Strand Against Strand: A Minibinder for a GIY-YIG Domain

The target was a GIY-YIG domain-containing protein from a Nitrospinota bacterium, and its sequence was: MTDSGLYAIVLSLSRPKRVKVGKRGVSDFEKGTYIYIGSGRRNLSKRIARHKRSEKTFRWHIDYFRNHCRWVGALVYTDIVDECELAMRIEKAISGARHHKRFGASDCRCKGHLVFTGVTAEAAMRMIEYKI

The binder was a 74-residue minibinder, and it started from this sequence: MSKEEEAKKIKPNTIIPRKDKGDLKIEFKFGGSYLIIRMRNGKLIMSLNEAFPSEIISKLMKLAKKEYEEIKKQ

Computed backbone of the complex, before any changes:
Amino acid sequence: MTDSGLYAIVLSLSRPKRVKVGKRGVSDFEKGTYIYIGSGRRNLSKRIARHKRSEKTFRWHIDYFRNHCRWVGALVYTDIVDECELAMRIEKAISGARHHKRFGASDCRCKGHLVFTGVTAEAAMRMIEYKI
Amino acid sequence: MSKEEEAKKIKPNTIIPRKDKGDLKIEFKFGGSYLIIRMRNGKLIMSLNEAFPSEIISKLMKLAKKEYEEIKKQ
């Protein structure tokens, strides 16, 4: 096992927030569940740990948003290799939306890697686990 | 005690290999932390709420694959 794969970080935002996301500027985030899709090659475990940690040097769009949320968990996939595909499948699975266009998508042309849903984080995780 | 030594002392609270429509589910729960591995159609899906050491993840993934192969023989 090479500690490689895709992950879906599950976060819960308990109230609306205005957040400055690096060079993207200020965005409005609704109360609800957020799923952030990323990947790791030989460092998957460390990347998940980094996303869970509150204290860190901010490097990615998600870093500016993470600390406003409650950490719920992560899902890991070793048989899916495309972040954009996973984001699309998650969006469909939970009837979600990618309100923050291009979030975390600097190396691709998809709608973004942050999926929103109004259902609870626990329900969203169950729906994703069942359908994907 | 080092993190590696703590990993070697991990005792899963629950390991429930379950054949359901070809699926296998293995739950590792430790205090408030969990790591759940499912095998479905030969594909491995993992869910967790903590940052587990990679050694623990690797051992549990190996266990899941071994148990899945044993179930498939039935």

The structures and binding outcomes in this account were all computed, not measured. The score was itself a prediction, and whether any of these designs really binds is unknown.

The site centred on a target strand running from Trp71 to Tyr77. Beside it lay target helix residues Ser45, Ile48, Ala49 and Lys52, and Met125, Glu129, Tyr130 and Lys131 near the end of the chain. Loop residues Asp3, Thr78, Asp79 and Ile132 completed the surface.

The binder laid its fourth strand along that target strand. Binder Met46 and Leu48 paired backbone to backbone with target Val76 and Ala74. Next to them, binder Ile45 rested on Tyr77, and Ser47 touched Leu75 and hydrogen-bonded to Glu129. From the binder's third strand, the Arg40 side chain hydrogen-bonded to the target backbone at Glu129, Tyr130 and Ile132. In the loop after strand four, binder Glu50 formed a salt bridge with Lys52, and Ala51 sat against Ala49.

The first candidate carried two replacements, K43E on strand four and S54A on the second helix. It was superior by the score and became the running best. Lys43 had lain against target Asp79, and Glu43 stayed there. Ser54 had only grazed Asp3 and Ser45; Ala54 packed against Asp3, and its backbone hydrogen-bonded to Ser45. Binder Arg38 also gained a salt bridge with Glu129. An acid beside Asp79 is not an obvious charge match, and the contacts do not show which replacement helped.

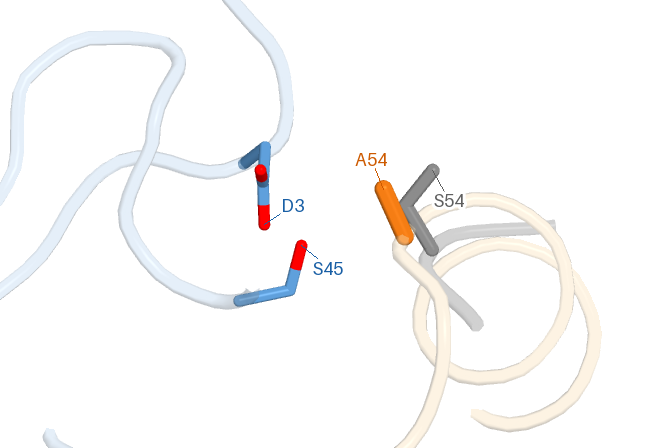
S54A in close-up, with the old side chain in gray, the new one in orange and target residues Asp3 and Ser45 in blue. Here and below, any dashes link polar atoms that lie close in one sampled model; the text follows the consensus of the predictions, so the two can differ.

The next candidate combined L48Y, on strand four, with F52P in the loop that follows. By the score it was neither superior nor inferior, so the running best stayed in place. Tyr48 kept both the backbone pairing with target Ala74 and the packing against it. Phe52 had made only a marginal contact with Ser45, and Pro52 made none that lasted. Elsewhere contacts were traded: Arg40 swapped its bond to the Glu129 backbone for a salt bridge with Asp79, while Ala54 lost its packing on Asp3. The preserved backbone pairing may be why the larger aromatic side chain was tolerated.

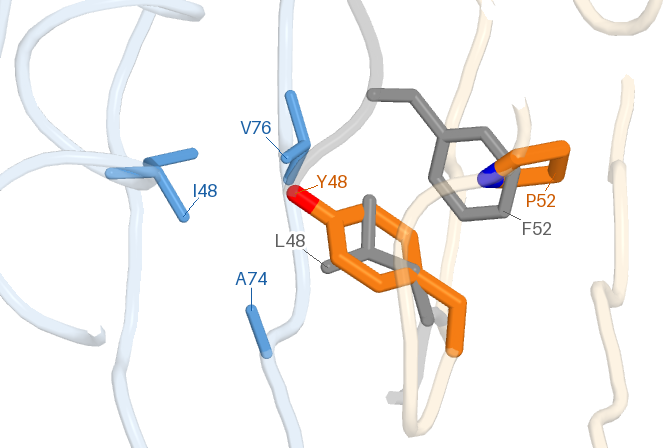
L48Y and F52P in close-up, with target residues Ile48, Ala74 and Val76.

Then came A51M, a single replacement in the same loop. This candidate was inferior by the score and was set aside. Ala51 had rested on target Ala49 alone; Met51 spread over Ser45, Ile48 and Ala49. Yet binder Ala54 lost both its packing on Asp3 and its backbone hydrogen bond to Ser45. More contact at one position did not bring a better score, perhaps because the larger side chain was a poor fit there.

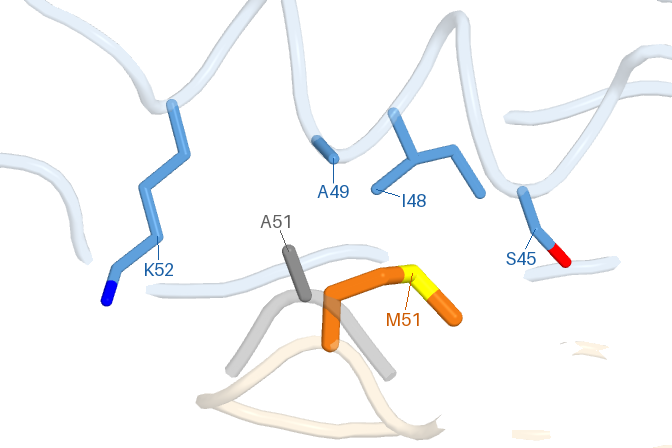
A51M in close-up, with target residues Ser45, Ile48, Ala49 and Lys52.

Another candidate joined R40E, on strand three, to F52A in the loop. It was far inferior by the score, and the model could not settle on a way to dock it. In the running best, the Arg40 side chain hydrogen-bonded to the backbone of target Glu129, whereas Phe52 only brushed Ser45. A likely problem is that Glu40 would bring negative charge towards the acidic Glu129, though this pair alone could not prove it.

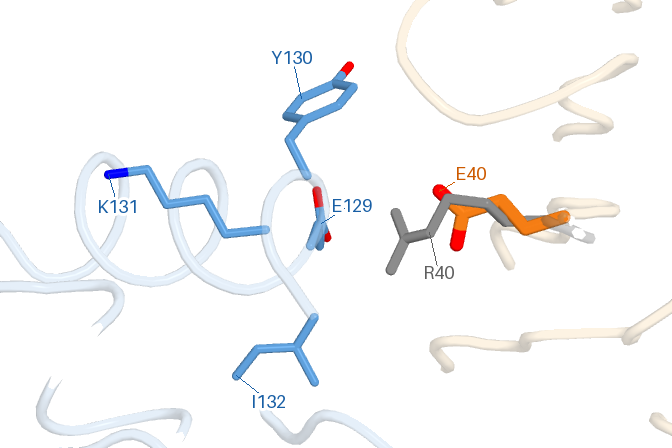
R40E laid onto the earlier design's pose, with target residues Glu129, Tyr130, Lys131 and Ile132.

L44K, on strand four, was tried together with E50R, in the loop. The result was far inferior by the score, again without a trustworthy docked arrangement. Leu44 had used its backbone to hydrogen-bond to target Asp79, and Glu50 had held Lys52 through a salt bridge. Arg50 would set positive charge against positive charge at Lys52, which may have hurt, but this candidate could not show what share was owed to Lys44.

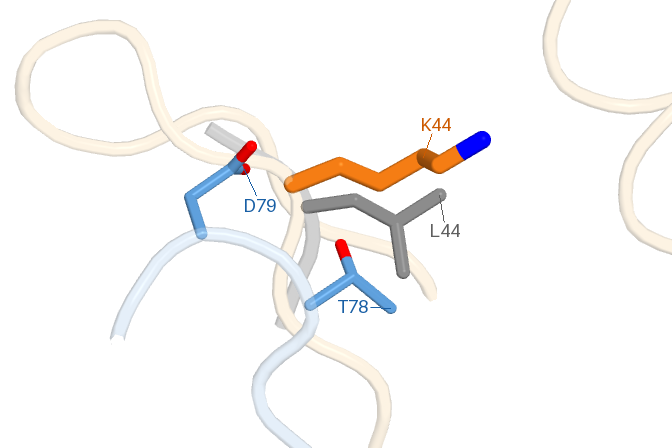
L44K laid onto the earlier design's pose, with target residues Thr78 and Asp79.

L44M tested position 44 by itself. The candidate came out level with the running best by the score and was not carried forward. Met44 kept the backbone hydrogen bond to target Asp79. Binder Met61 gained packing on Thr78, while Ala54 lost its backbone bond to Ser45. One flexible hydrophobic side chain had replaced another of similar size, which probably explains the small effect.

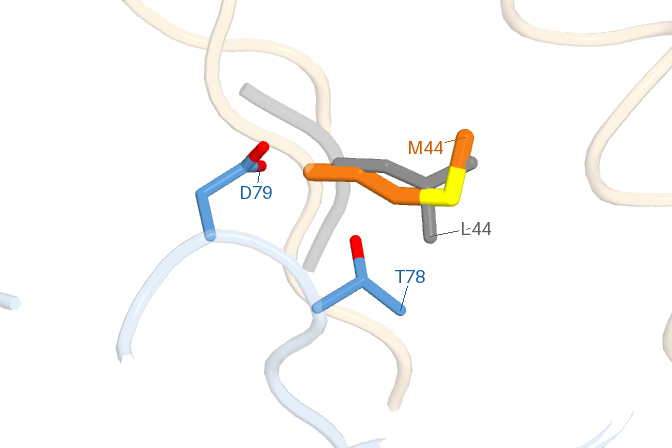
L44M in close-up, with target residues Thr78 and Asp79.

The following candidate paired L44N, on strand four, with N49Q, in the loop just after it. It was inferior by the score, so neither replacement was kept. The whole binder shifted on the target. Asn44 now made its backbone hydrogen bond to Thr78 instead of Asp79. Asn49 had bonded through its backbone to Trp71, but Gln49 paired with Ala74 and packed on Val76. Lys25 gained a salt bridge with Glu129, while Arg40 lost its bond to the Glu129 backbone and Ile45 left Tyr77. The new arrangement was apparently a poorer compromise, and the contacts do not say which replacement caused the shift.

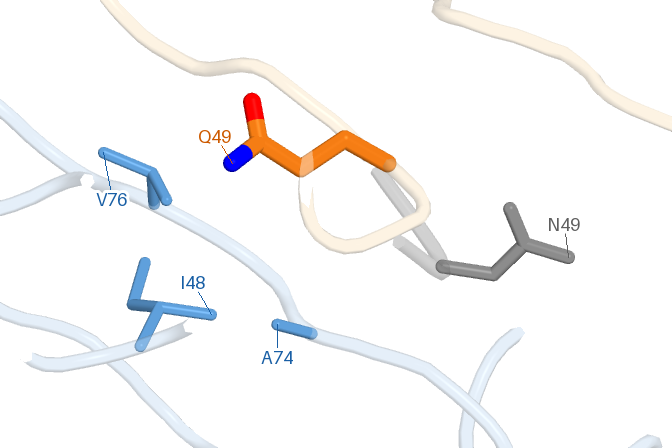
N49Q with the old binder laid onto the new pose, and target residues Ile48, Ala74 and Val76.

Two strand-three replacements, Y34H and R40E, came next. Together they were far inferior by the score, with no dependable placement on the target. Tyr34 had made only slight contact with target Met125, while Arg40 was still bonded to the backbone of Glu129. The reversal of charge at position 40 again looked the likelier fault, but this candidate did not separate it from the change at 34.

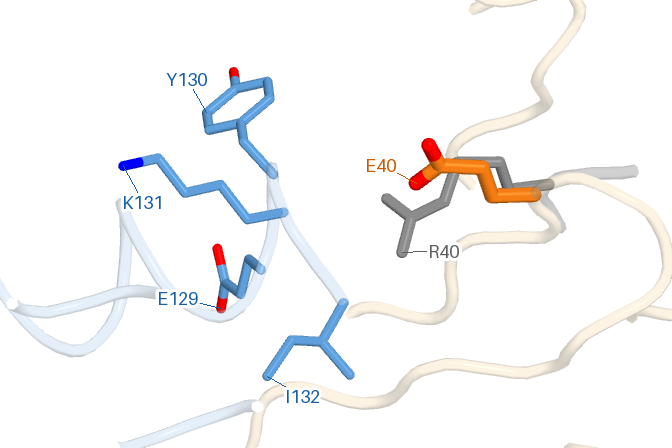
R40E in close-up, with target residues Glu129, Tyr130, Lys131 and Ile132.

R38L, also on strand three, was then combined with E50W in the loop. This candidate too was far inferior by the score, and its docking was left unresolved. Arg38 had packed on target Glu129 and formed a salt bridge with it; Glu50 had formed its own with Lys52. Neither leucine nor tryptophan carries a charge, so both salt bridges were out of reach. That may account for the fall, without dividing the blame.

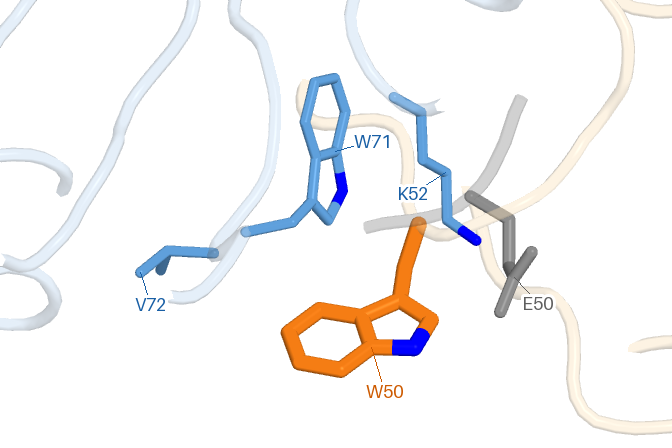
E50W laid onto the earlier design's pose, with target residues Lys52, Trp71 and Val72.

A further candidate held E43P, on strand four, and I57K, on the second helix. By the score it was far inferior, and no credible complex emerged. Glu43 had packed against target Asp79, while Ile57 barely reached Ser45. Proline lacks the backbone hydrogen that strands commonly use for pairing, so it may have disturbed strand four; the effect of Lys57 was not separated.

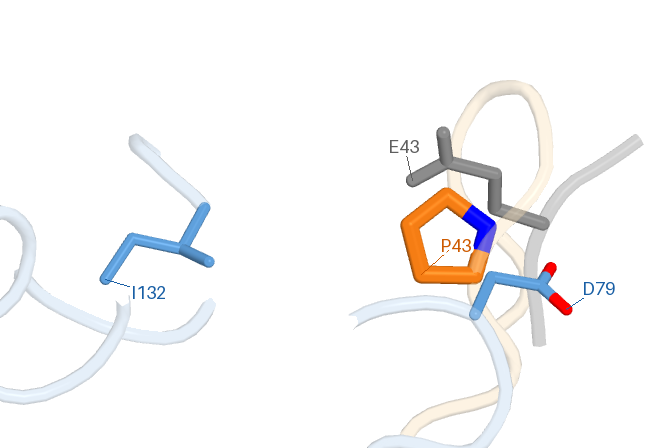
E43P in close-up, with target residues Asp79 and Ile132.

L44I and S47I, both on strand four, followed. The pair was far superior by the score and became the new running best. Ile44 preserved the backbone hydrogen bond to target Asp79. At position 47, the serine's hydrogen bond to Glu129 gave way to isoleucine packing on Leu75 and Glu129. Greasy bulk against Leu75 is a plausible source of the gain, but this candidate could not divide the credit between the two.

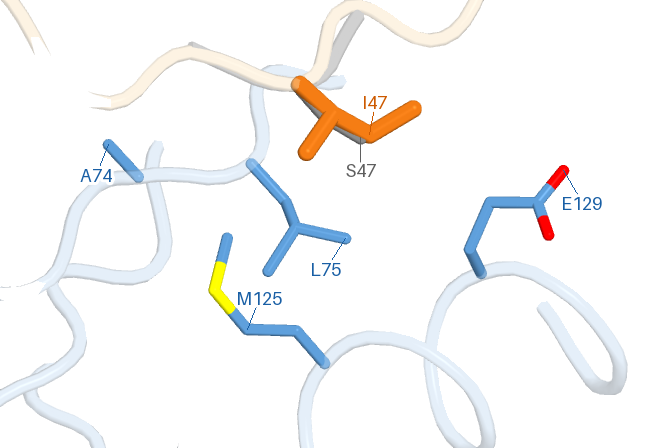
S47I in close-up, with target residues Ala74, Leu75, Met125 and Glu129.

From this new running best, M46A on strand four was tried with S58V on the second helix. The outcome was far inferior by the score, and the predicted docking fell apart. Met46 had paired with the backbone of target Val76 and also packed on that residue; Ser58 had only skimmed Met1. Alanine could offer much less side chain to Val76, which may be the reason, though Val58 was not cleared.

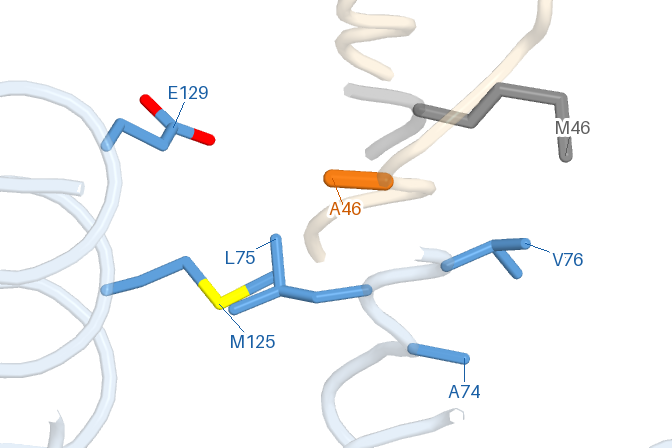
M46A in close-up, with target residues Ala74, Leu75, Val76, Met125 and Glu129.

R40E now returned with no companion. Alone, it was far inferior by the score, and once more the model found no convincing pose. In this running best, Arg40 hydrogen-bonded to the backbone of target Glu129 and Tyr130 and formed a salt bridge with Glu129. Glutamate cannot make that salt bridge and would probably be repelled by Glu129. Here the predicted harm belonged to this replacement by itself.

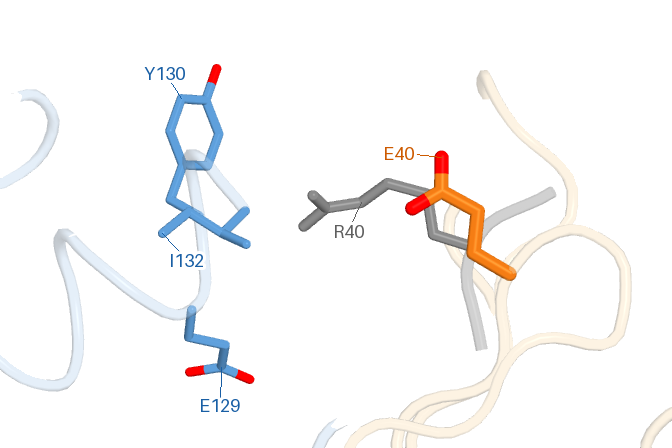
R40E in close-up, with target residues Glu129, Tyr130 and Ile132.

I45L, on strand four, was another single replacement. It was superior by the score and took over as the running best. Ile45 had packed on target Tyr77; Leu45 reached Leu75, Tyr77 and Glu129. Arg38 gained a hydrogen bond to the backbone of Ile132 but no longer packed on Glu129, and Arg40 lost its bond to the Glu129 backbone. Binder Asp23 also came near Glu129, an unhelpful meeting of like charges. The wider hydrophobic contact of leucine probably outweighed these costs.

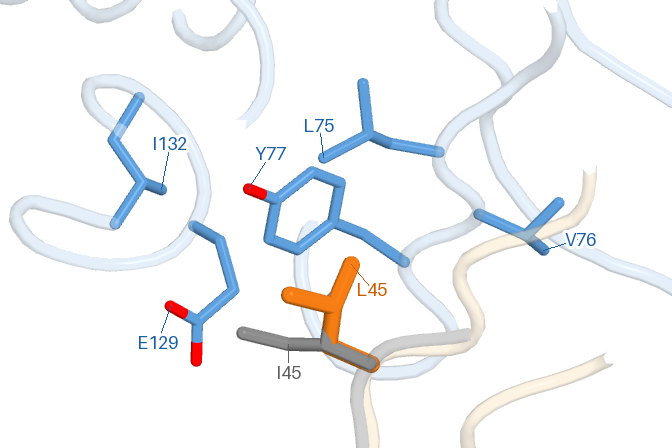
I45L in close-up, with target residues Leu75, Val76, Tyr77, Glu129 and Ile132.

The next pair was R38Y, on strand three, and I47K, on strand four. It proved inferior by the score and was dropped. Tyr38 still hydrogen-bonded to target Glu129 and packed on it, but the arginine's salt bridge and its bond to the Ile132 backbone were gone. Lys47 packed on Leu75, Met125 and Glu129 and added a salt bridge with Glu129. Meanwhile Ile44 lost its backbone bond to Asp79, and Ala54 its packing on Asp3. Moving the positive charge from position 38 to 47 was evidently not an even exchange, though the two effects stayed mixed.

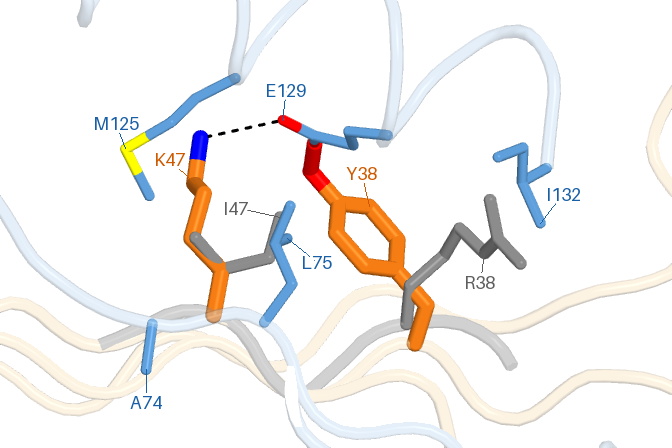
I47K and R38Y in close-up, with target residues Ala74, Leu75, Met125, Glu129 and Ile132.

E50G tested the loop acid on its own. The candidate was far inferior by the score, and its position on the target could not be predicted with confidence. Glu50 had formed the salt bridge with target Lys52, and glycine has no side chain with which to replace it. Losing that charge pair is the simplest explanation.

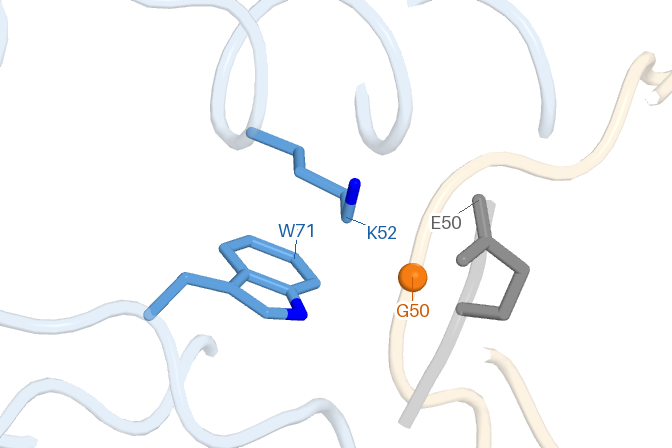
E50G laid onto the earlier design's pose, with target residues Lys52 and Trp71.

K62E changed a residue on the second helix. By the score, it matched the running best, which therefore stood. Neither Lys62 nor Glu62 held any lasting contact with the target, so even a full reversal of charge probably had little to act on.

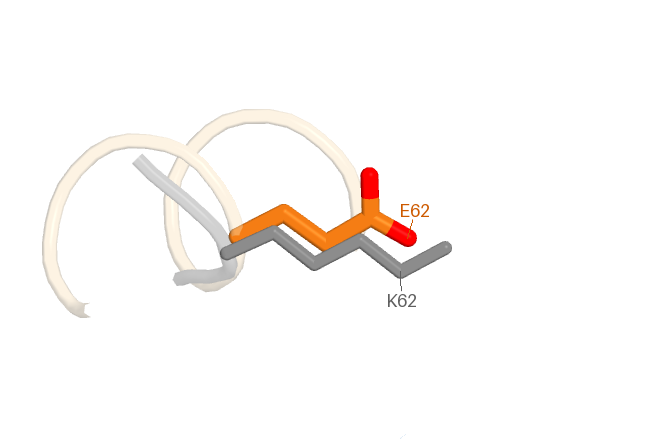
K62E in close-up, where no target residue is close enough to be drawn.

E50G and K62E were then combined. This candidate was far inferior by the score and had no reliable docked form. The salt bridge from Glu50 to target Lys52 was again out of reach, while Lys62 had no steady contact to lose. Since K62E alone had changed little, E50G probably accounted for the drop.

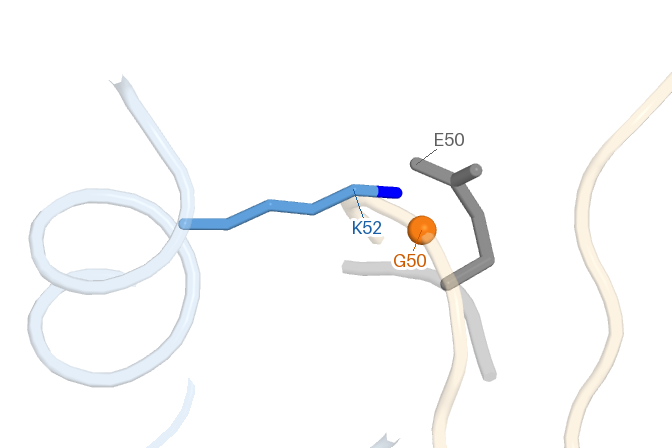
E50G in close-up, with target residue Lys52.

Another candidate brought together K25A, on strand two, and M61Q, on the second helix. It was on a par with the running best by the score, and the running best was retained. Lys25 had formed a salt bridge with target Glu129, which Ala25 could not make, but binder Arg18 picked up a salt bridge with the same residue. That substitution may have softened the loss. Position 61 had no steady contact before or after.

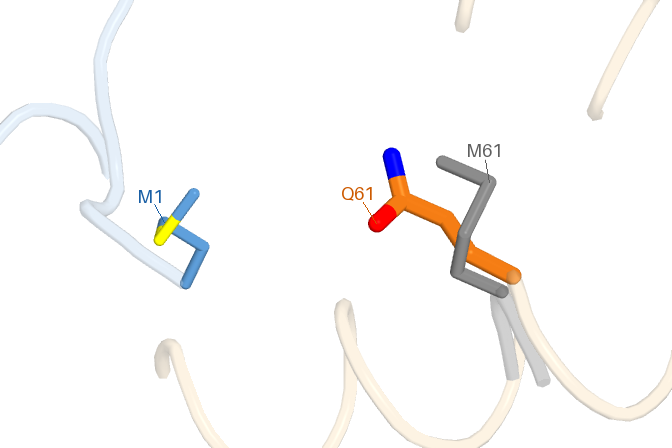
M61Q in close-up, with target residue Met1.

That was the final candidate, and the overall best was the design that had gained I45L. It carried K43E, L44I, I45L, S47I and S54A relative to the start, and it was far superior to the start by the score, with a confidently predicted interface. Its sequence was: MSKEEEAKKIKPNTIIPRKDKGDLKIEFKFGGSYLIIRMRNGEILMILNEAFPAEIISKLMKLAKKEYEEIKKQ

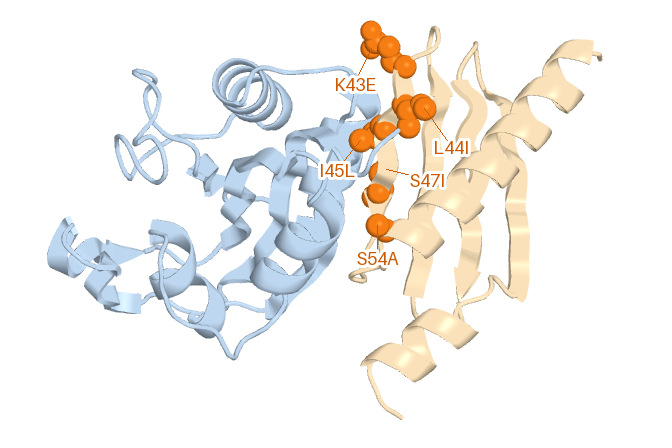
The whole final complex, with the target in pale blue, the binder in pale orange and the side chains that differ from the start as orange spheres.

What, then, did this target want from a binder? The predictions favored a strand laid along target residues 71 to 77, with hydrophobic side chains beside it. Leucine at binder position 45 had the clearest support, because it was tested alone. Isoleucine at 47 looked valuable against Leu75, but it arrived with L44I, and its replacement by lysine was tested only alongside R38Y. Position 44 accepted methionine with little change. Methionine at 46 seemed worth keeping, although its one test was shared.

Charge mattered at the edges. Arginine at 40 suited the acidic Glu129 and the nearby target backbone, and glutamate there failed in the predictions even alone. Arginine at 38 probably helped in the same region, though it was never tested by itself. Glutamate at 50 answered target Lys52; glycine alone was far inferior, and arginine and tryptophan also fared badly in mixed candidates.

Position 51 favored a small residue over methionine, which was inferior there. Alanine at 54 and glutamate at 43 belonged to a superior pair, but their separate worth was unresolved. Position 62 offered little to gain. In short, the predictions favored keeping the charges at 40 and 50, filling the surface around Leu75 and Tyr77 with hydrophobic side chains, and avoiding methionine's bulk at 51, acid at 40 and, more tentatively, proline at 43.